# Antibody contacts on a helix and strand face of PhnB

This site on PhnB, a putative bacterial glyoxalase superfamily protein, posed a problem of mixed chemistry. Alanine-rich helices offered little side chain to grip, while the strands and loops beside them presented charges, histidines and backbone groups that are costly to bury without a partner. All structures and binding effects described here were inferred by computation, and none was observed experimentally.

Target sequence: MTRTVFALARYEDPAKAIEFLAAAFGFTAHEVSKDDSGAVVHAELLVGDDMIMIGKGQPGGPGIYVAVDDPDAHHDHAKAAGATITMELVDQSYGSREYGCADIEGNTWFFGTYRP

Starting antibody Fv: VH: EVKLLESGGGLVQPGGSLKLSCAASGFSVEEVMMNWVRQAPGKGLEWIGEINQFNGVPNYTPSLKDKFIISRDNAKNTLYLQMIKVRSEDTALYYCVRHEILENYLDSWGQGTLVTVSA VL: QAVVTQESALTTSPGETVTLTCRSSTGGRRRVLAANWVQEKPDHLFTGLIGGTSNRVPGVPARFSGSLIGDKAALTITGAQTEDEAIYFCALRFGFVWVFGGGTKLTVL

This is the structural model for those sequences.
């Protein structure tokens, strides 16, 4: 199946953010593009069989939801690696066990069992 | 110029404990993701776990979680693997490995240190 | 759980091009999007070659290249040399876990 929509997360320091996302959320760097000075300006991170895009810029924007099989283990790993928990693990009425957090530049993420 | 040197291997009896060291030079262990990998005689490679550069919390292969403790000493630039209540199946060469996240490669490997568990 | 599969052995000759493959069979057929390649020479000397599917580790000869071919990762040696006789492991990352393939023994005759 060909994918059409990709999340884009922006960071003032994309290199450090990529390292954090790998350590905290288990994302894997696939492509990393640098400018002439060696600074990272674009990247593509693998998230299971999906992909997110990383760009240089002001953080913020909508939160990104990622479906995971074990949100409790994912929560513990992310918290241990330094993510800030913004929504505690909870069973939502629509049949999802999930949590929310902020990364090192304050971008918002949600991880849960619900798959639309 | 990047070098990794494991030490602390040797003969150990079942149920014993052993702490392996990996001295690093040419880079700082606190700036990258460091890993332990082992190879049992006649077997392939098995990833044991890693320790992240952000707050130094280790992460392990789930089936090995209670068998090992990964730690590091940033002042000594040294990575450790504590082995707990060893069994004969823990006989292996143990390697420390650097993971450079941006280029996503396992670029530097030590020479390994041999642990032999015998009754 | 995750299974990473490689050819057990391949034979080539100096100057020839040889391609080693690596695939995941976890949960049915899965496309490989990134792979690491590591070389083992006697006795137990490991060297990283490729990461992120195609990123060559600094100092690795240009004859080594990584790519994706269909649903597999590939390591290609263009113009194999006798010193390339070794065991080649691929490693895949699944969330927070690395899984190694069984290794391919390359013979250069």
């Amino acid at each position: 199946m060909t994918r059409t929509v990709f999340a884009l997360a922006r960071y003032e320091d994309p290199a450090k953010a990529i390292e954090f996302l790998a350590a905290a959320f288990g994302f894997t760097a696939h492509e990393v593009s640098k400018d002439d000075s060696g600074a990272v300006v674009h990247a593509e991170l693998l998230v299971g069989d999906d992909m997110i895009m990383i760009g240089k810029g002001q953080p913020g924007g909508p939160g990104i939801y990622v479906a995971v099989d074990d949100p409790d283990a994912h929560h513990d790993h992310a918290k241990a690696a330094g993510a800030t928990i913004t929504m505690e693990l909870v069973d939502q009425s629509y049949g999802s066990r999930e949590y929310g957090c902020a990364d090192i530049e304050g971008n918002t993420w949600f991880f849960g069992t619900y798959r639309p | 110029e990047v070098k990794l040197l494991e030490s602390g291997g040797g003969l150990v009896q079942p149920g014993g404990s052993l702490k392996l060291s990996c001295a690093a030079s040419g880079f700082s262990v606190e700036e990258v993701m460091m890993n332990w990998v082992r190879q049992a005689p006649g077997k392939g490679l098995e990833w044991i776990g890693e320790i992240n550069q952000f707050n130094g919390v280790p992460n392990y292969t789930p089936s090995l979680k209670d068998k090992f403790i990964i730690s590091r000493d940033n002042a000594k630039n040294t990575l450790y693997l504590q082995m707990i209540k060893v069994r004969s199946e823990d006989t292996a060469l143990y390697y420390c490995v650097r993971h450079e996240i941006l280029e996503n490669y396992l670029d530097s490997w030590g020479q390994g240190t041999l642990v032999t568990v015998s009754a | 759980q995750a299974v990473v599969t490689q050819e057990s052995a391949l034979t080539t000759s100096p100057g020839e091009t040889v391609t080693l493959t690596c695939r995941s069979s976890t949960g049915g057929r899965r496309r490989v999007l990134a792979a690491n390649w590591v070389q083992e020479k006697p006795d137990h000397l490991f060297t990283g070659l490729i990461g992120g599917t195609s990123n060559r580790v600094p100092g690795v000869p240009a004859r080594f290249s990584g790519s994706l071919i269909g649903d597999k990762a590939a390591l290609t040696i263009t113009g194999a040399q006798t010193e390339d006789e070794a065991i080649y492991f691929c490693a895949l990352r699944f969330g927070f876990v690395w899984v190694f393939g069984g290794g391919t023994k390359l013979t250069v005759l």

Binder residues carry the prefix H: (heavy chain) or L: (light chain), and unprefixed residues belong to the target. Numbering is sequential along each chain. At each step, a script made substitutions in the running best.

## CDR-H2 and CDR-L1

Step 1, H:F54Y, added a hydroxyl to a CDR-H2 ring that rested on helix residues K16, E19, F20 and A23. It would seem that this left predicted affinity lower, and it was dropped. Tyrosine reached A81 and hydrogen-bonded to the F20 backbone but lost K16, while H:N55 lost A81 and H:I101 lost A22. Accommodating the hydroxyl may have disturbed the surrounding packing.

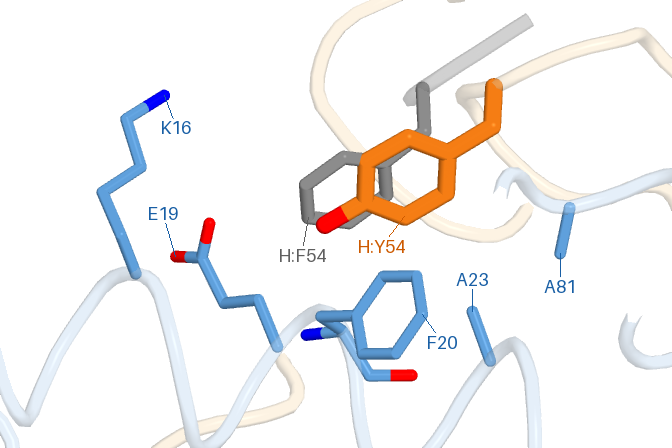
H:F54Y, with the old side chain gray, the new one orange, and target K16, E19, F20, A23 and A81 blue. In every panel, a dashed line is a polar contact in that particular model; a bond that most other predictions lack is treated as absent in the text.

Step 2, L:R31E, reversed the charge of a CDR-L1 residue that grazed D49. Versus the running best, the variant was predicted to bind about equally well and was not kept. Glutamate found no steady partner, suggesting that little depended on this position.

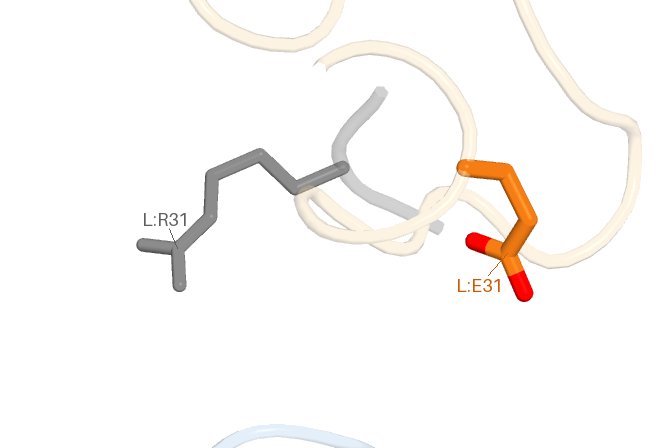
L:R31E, with the old binder overlaid on the new pose and no target residue near enough to draw.

Step 3, L:A34L, enlarged a CDR-L1 residue in faint contact with L46. It appeared inconsequential for computed binding and was set aside. Leucine lay against T28, H30 and L46, so added contact on these strands was apparently not enough.

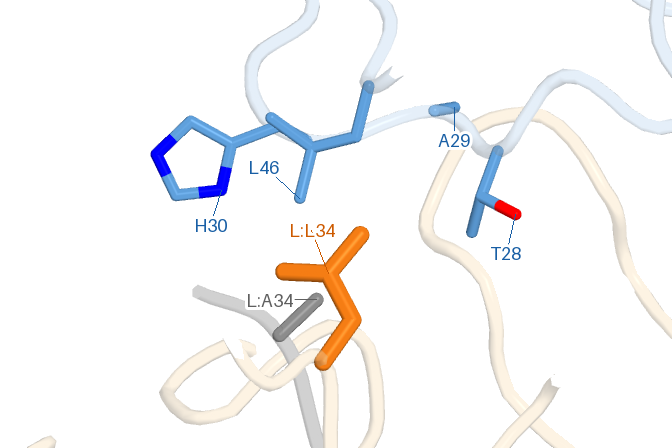
L:A34L beside target T28, A29, H30 and L46.

## CDR-H3 and CDR-L3

Step 4, H:E103D, shortened the CDR-H3 side chain that formed a salt bridge with K34. In brief, it seemed binding-neutral in the model, and glutamate stayed. Aspartate made no lasting contact, which suggested that the bridge was worth little.

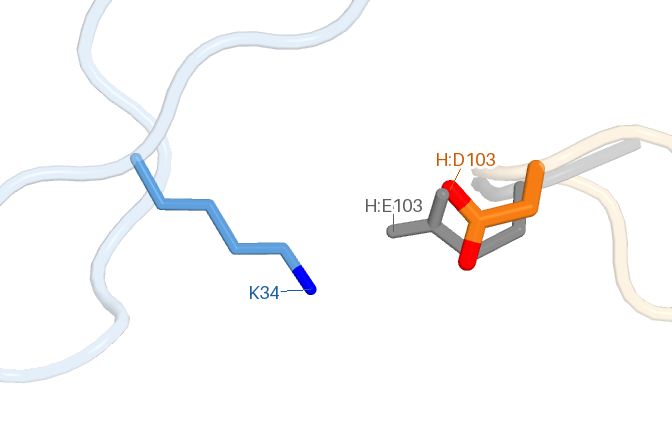
H:E103D with target K34.

Step 5 combined H:L102R and L:F96L. The CDR-H3 leucine had touched A15 and I18, while the CDR-L3 ring lay across A24, F25, G26, H74 and H77. Following these substitutions, predicted binding was greatly reduced, and both were discarded. Arginine traded the nonpolar contacts for a salt bridge with E19, and L:L96 lost A24 and H74. Lost packing at either position could have outweighed the new bridge.

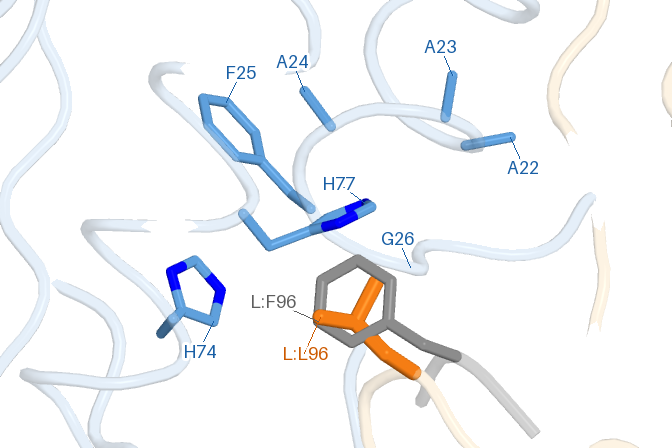
L:F96L against target A22 to G26, H74 and H77.

Step 6 paired H:E103Y, at the K34 salt bridge, with L:F96Y, at the ring spanning A24 to G26, H74 and H77. Modelled affinity would seem to have stayed where it was, and neither was retained. H:Y103 hydrogen-bonded to K34, while L:Y96 kept the ring's contacts and bonded to the A24 backbone. Preserving an aromatic face probably preserved the fit.

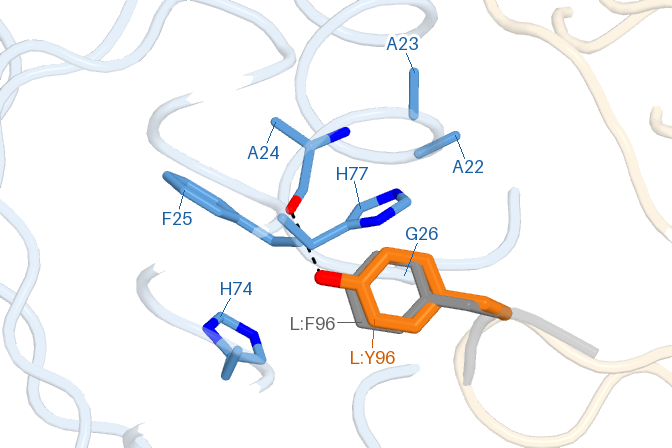
L:F96Y with target A22 to G26, H74 and H77.

Step 7 made L:L33V, where CDR-L1 brushed H30, L46 and D49, and L:F96S, at the same aromatic contact. Versus the running best, the pair was predicted to bind worse and was dropped. Valine touched L46 and its backbone bonded to H30, but serine held no stable contact. The missing ring was the likelier cause, although it was not tested alone.

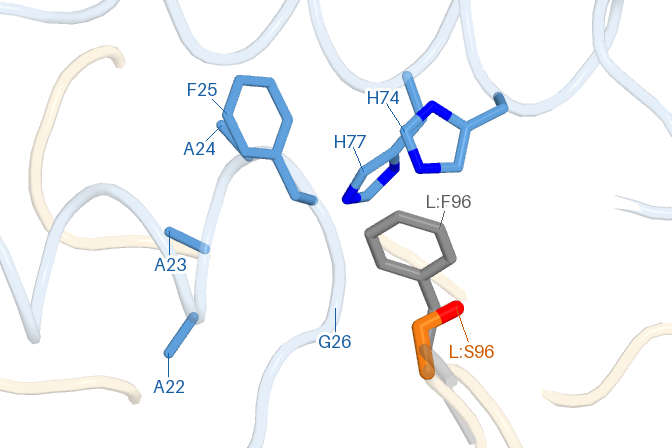
L:F96S near target A22 to G26, H74 and H77.

Step 8 introduced H:I101R, where CDR-H3 met E19 and A22, and L:F96G, at the ring beside H74 and H77. The combination appeared severely detrimental to predicted binding and was rejected. The complex could not be modelled with confidence, so no contacts could explain the result.

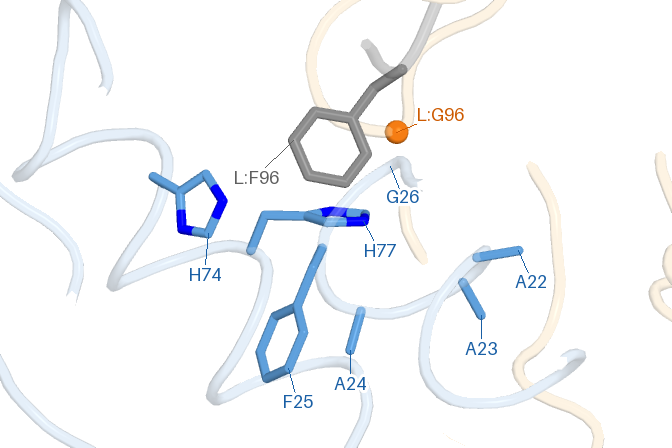
L:F96G shown with target A22 to G26, H74 and H77.

## The helix-facing loops and their neighbors

Step 9 made H:G56D in CDR-H2 and L:V32I in CDR-L1, where neither residue consistently touched the target. Following these substitutions, computed binding was essentially unaltered, and the running best stood. Both new side chains also stayed clear of the target, which probably explained the tolerance.

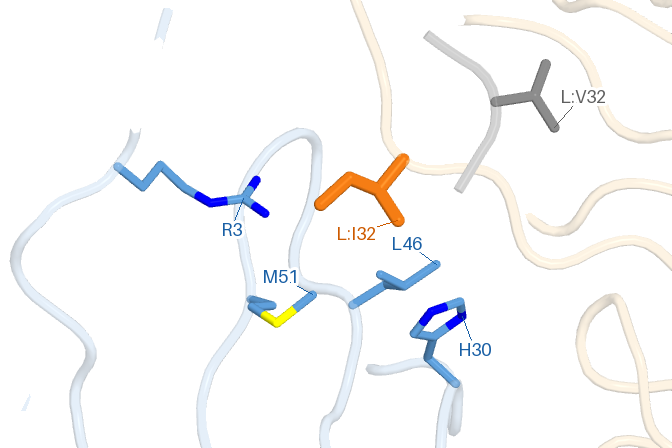
L:V32I, with the old binder overlaid on the new pose and target R3, H30, L46 and M51 drawn.

Step 10 combined H:F54V, at the ring on K16, E19, F20 and A23, with H:I101L, beside E19 and A22. It would seem that the pair lowered predicted affinity, and it was not kept. Leucine preserved the isoleucine's contacts, whereas valine left that helix and only skimmed A81. As in step 1, disrupting the phenylalanine's fit was a plausible cause.

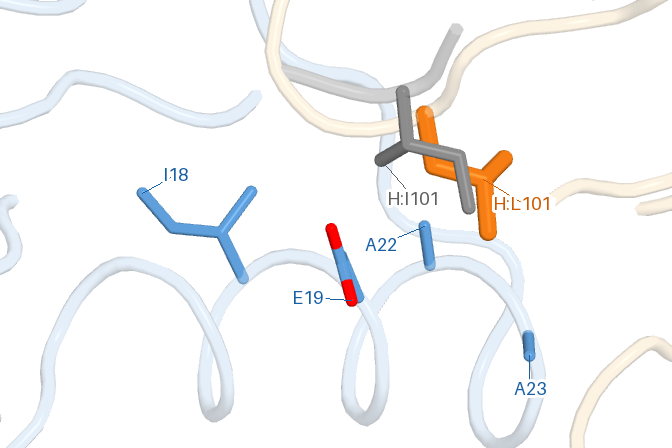
H:I101L beside target I18, E19, A22 and A23.

Step 11 made L:G95A and L:V97I in CDR-L3, where glycine had grazed G26 and valine had no steady partner. Versus the running best, this design was predicted to bind better, and both substitutions were carried forward. Their contacts were unchanged and did not explain the gain. One or both might have steadied the loop around L:F96.

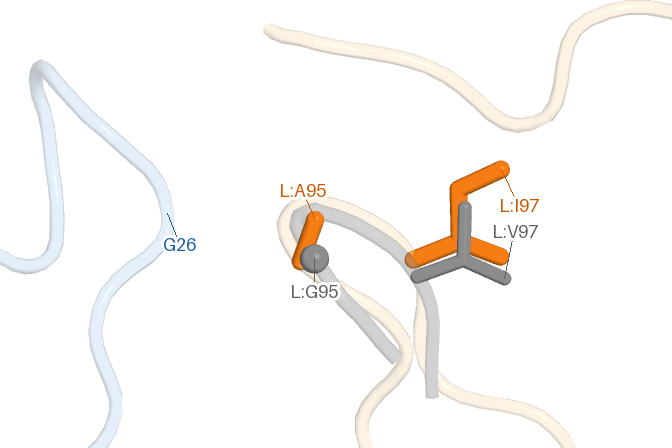
L:G95A and L:V97I with target G26.

Step 12 paired H:L102I, on A15 and I18, with L:F96R, on A24 to G26, H74 and H77. The pair appeared detrimental to modelled binding and was discarded. Isoleucine kept the old contacts and added E19 and V32. Arginine bonded to the A24 backbone but lost packing against A24 and H74, again suggesting a preference for an aromatic ring.

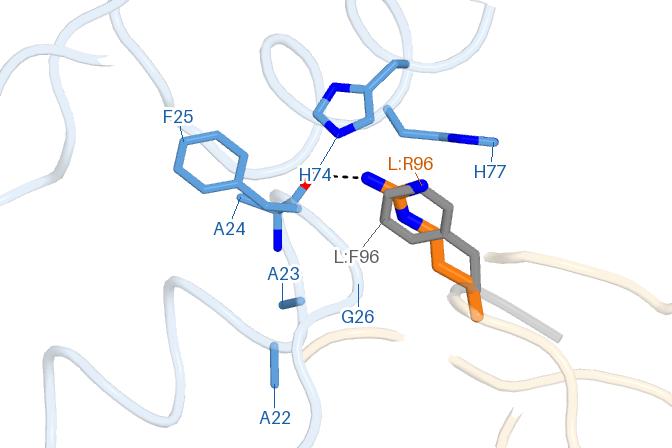
L:F96R against target A22 to G26, H74 and H77.

Step 13 made H:Q53R, where CDR-H2 hydrogen-bonded to E19, and L:R93I, where CDR-L3 lightly touched T28. In short, the pair seemed to hurt predicted binding badly and was dropped. H:R53 formed a salt bridge with E19 and L:I93 still grazed T28, so the contacts did not account for the loss.

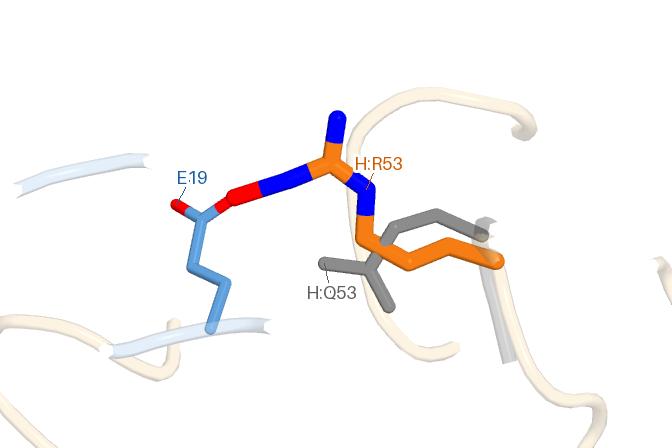
H:Q53R with target E19.

## The light-chain flank and CDR-H2

Step 14 combined H:D107E, at a CDR-H3 position without steady target contact, and L:L33R, which replaced a leucine then resting on L46 and D49. Afterwards, computed binding was about the same, and neither was adopted. H:E107 remained unengaged, while arginine kept L46 and bonded to the D49 backbone, perhaps an even exchange.

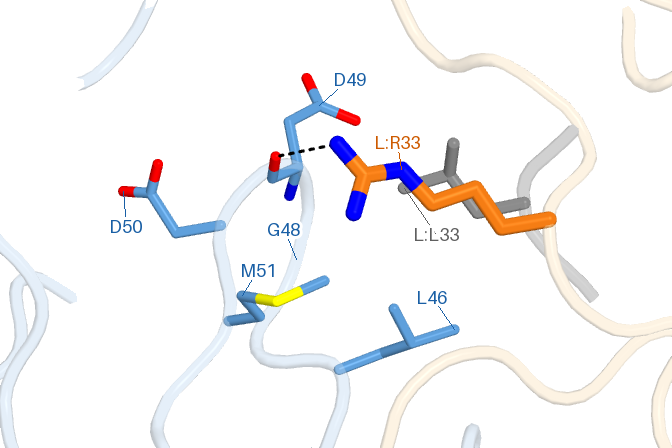
L:L33R beside target L46 and G48 to M51.

Step 15, L:G52D, gave a side chain to a CDR-L2 position with no stable target contact. It would seem that this left predicted affinity higher, and the variant became the running best. Aspartate lay against H30 and hydrogen-bonded to it and to the E31 backbone, while H:N104 regained a bond to the A29 backbone. A short polar group likely suited the hydrogen-bonding partners at this strand's end.

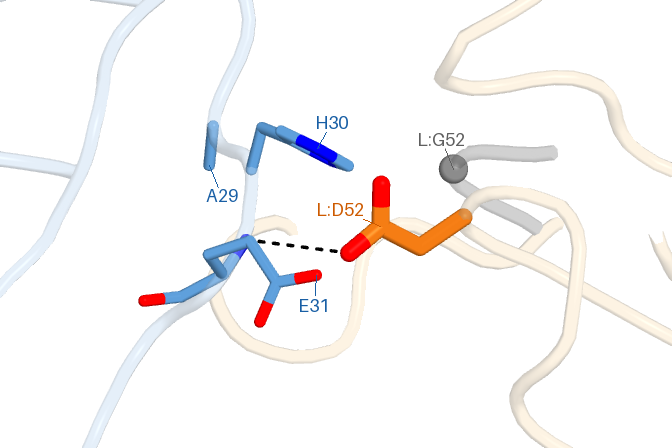
L:G52D with target A29, H30 and E31.

Step 16 made L:R30D and L:F96T. The CDR-L1 arginine had touched the like-charged R3 and bonded to the D49 backbone, while the ring still covered its patch by H74 and H77. Versus the running best, the pair was predicted to bind far worse and was rejected. Aspartate gained a salt bridge with R3 but sat near the negative D49, and threonine merely brushed G26. Lost aromatic packing probably contributed, possibly alongside repulsion.

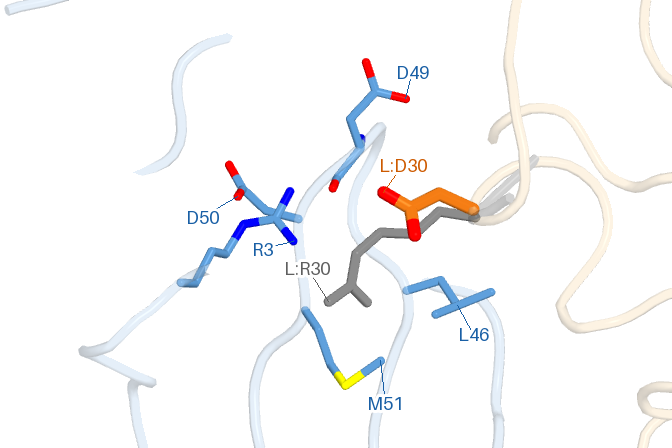
L:R30D near target R3, L46 and D49 to M51.

Step 17 paired H:N55L, where CDR-H2 touched A80 and A81 and bonded to their backbones, with L:T53A, at a CDR-L2 position lacking a steady partner. The pair appeared beneficial to predicted binding and was kept. Leucine gave up the hydrogen bonds and covered A80, A81 and G82, while L:A53 stayed out of contact. Nonpolar packing may have suited this alanine-rich helix end, although neither substitution was tested alone.

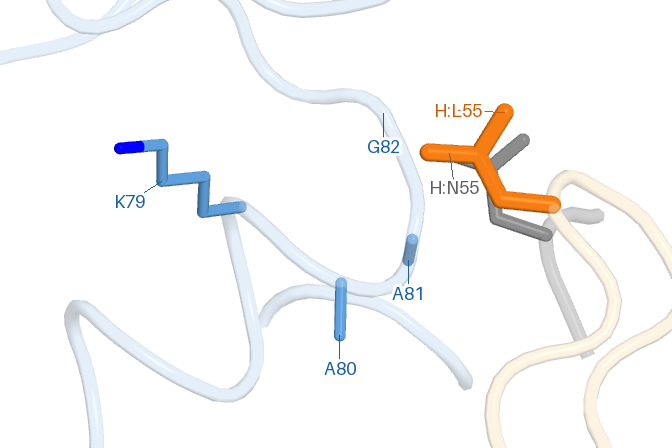
H:N55L beside target K79, A80, A81 and G82.

## The whole interface

The overall best design came from step 17 and carried H:N55L, L:G52D, L:T53A, L:G95A and L:V97I. It was predicted to bind far better than the start, with a confidently modelled interface.

Final design: VH: EVKLLESGGGLVQPGGSLKLSCAASGFSVEEVMMNWVRQAPGKGLEWIGEINQFLGVPNYTPSLKDKFIISRDNAKNTLYLQMIKVRSEDTALYYCVRHEILENYLDSWGQGTLVTVSA VL: QAVVTQESALTTSPGETVTLTCRSSTGGRRRVLAANWVQEKPDHLFTGLIGDASNRVPGVPARFSGSLIGDKAALTITGAQTEDEAIYFCALRFAFIWVFGGGTKLTVL

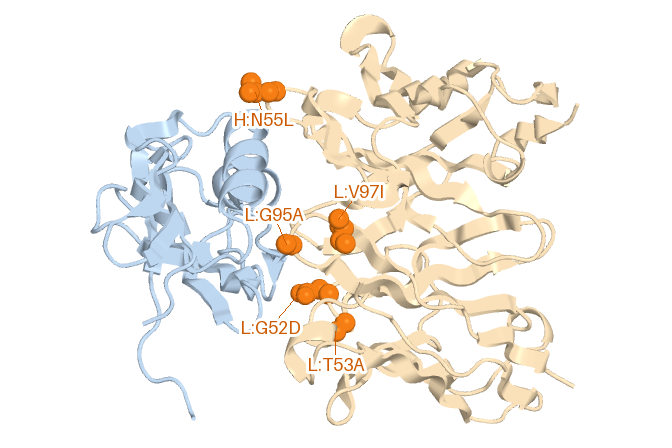
The final complex, with the target pale blue, the binder pale orange and side chains that differ from the start as orange spheres.

The predictions favored aromatic packing on the helices: phenylalanine at H:54, against K16, E19, F20 and A23, and a ring at L:96, across A24 to G26, H74 and H77. Tyrosine was tolerated at L:96 but not at H:54. Aliphatic side chains at H:101 and H:102 covered the helix from A15 to A22.

Around this core, the predictions favored aspartate at L:52 for hydrogen bonds to H30 and E31, the only gain traced to a single substitution. Leucine at H:55 was favored together with alanine at L:53, as was alanine at L:95 with isoleucine at L:97.

The predictions argued against nonaromatic residues at L:96, since every such design fared worse, though each carried a second substitution. With the same caveat, they disfavored arginine near E19 at H:53, H:101 or H:102, even where a salt bridge formed. Changes at L:31, L:34 and H:103 made little computed difference, so gaining or losing a contact was by itself a poor guide to predicted affinity.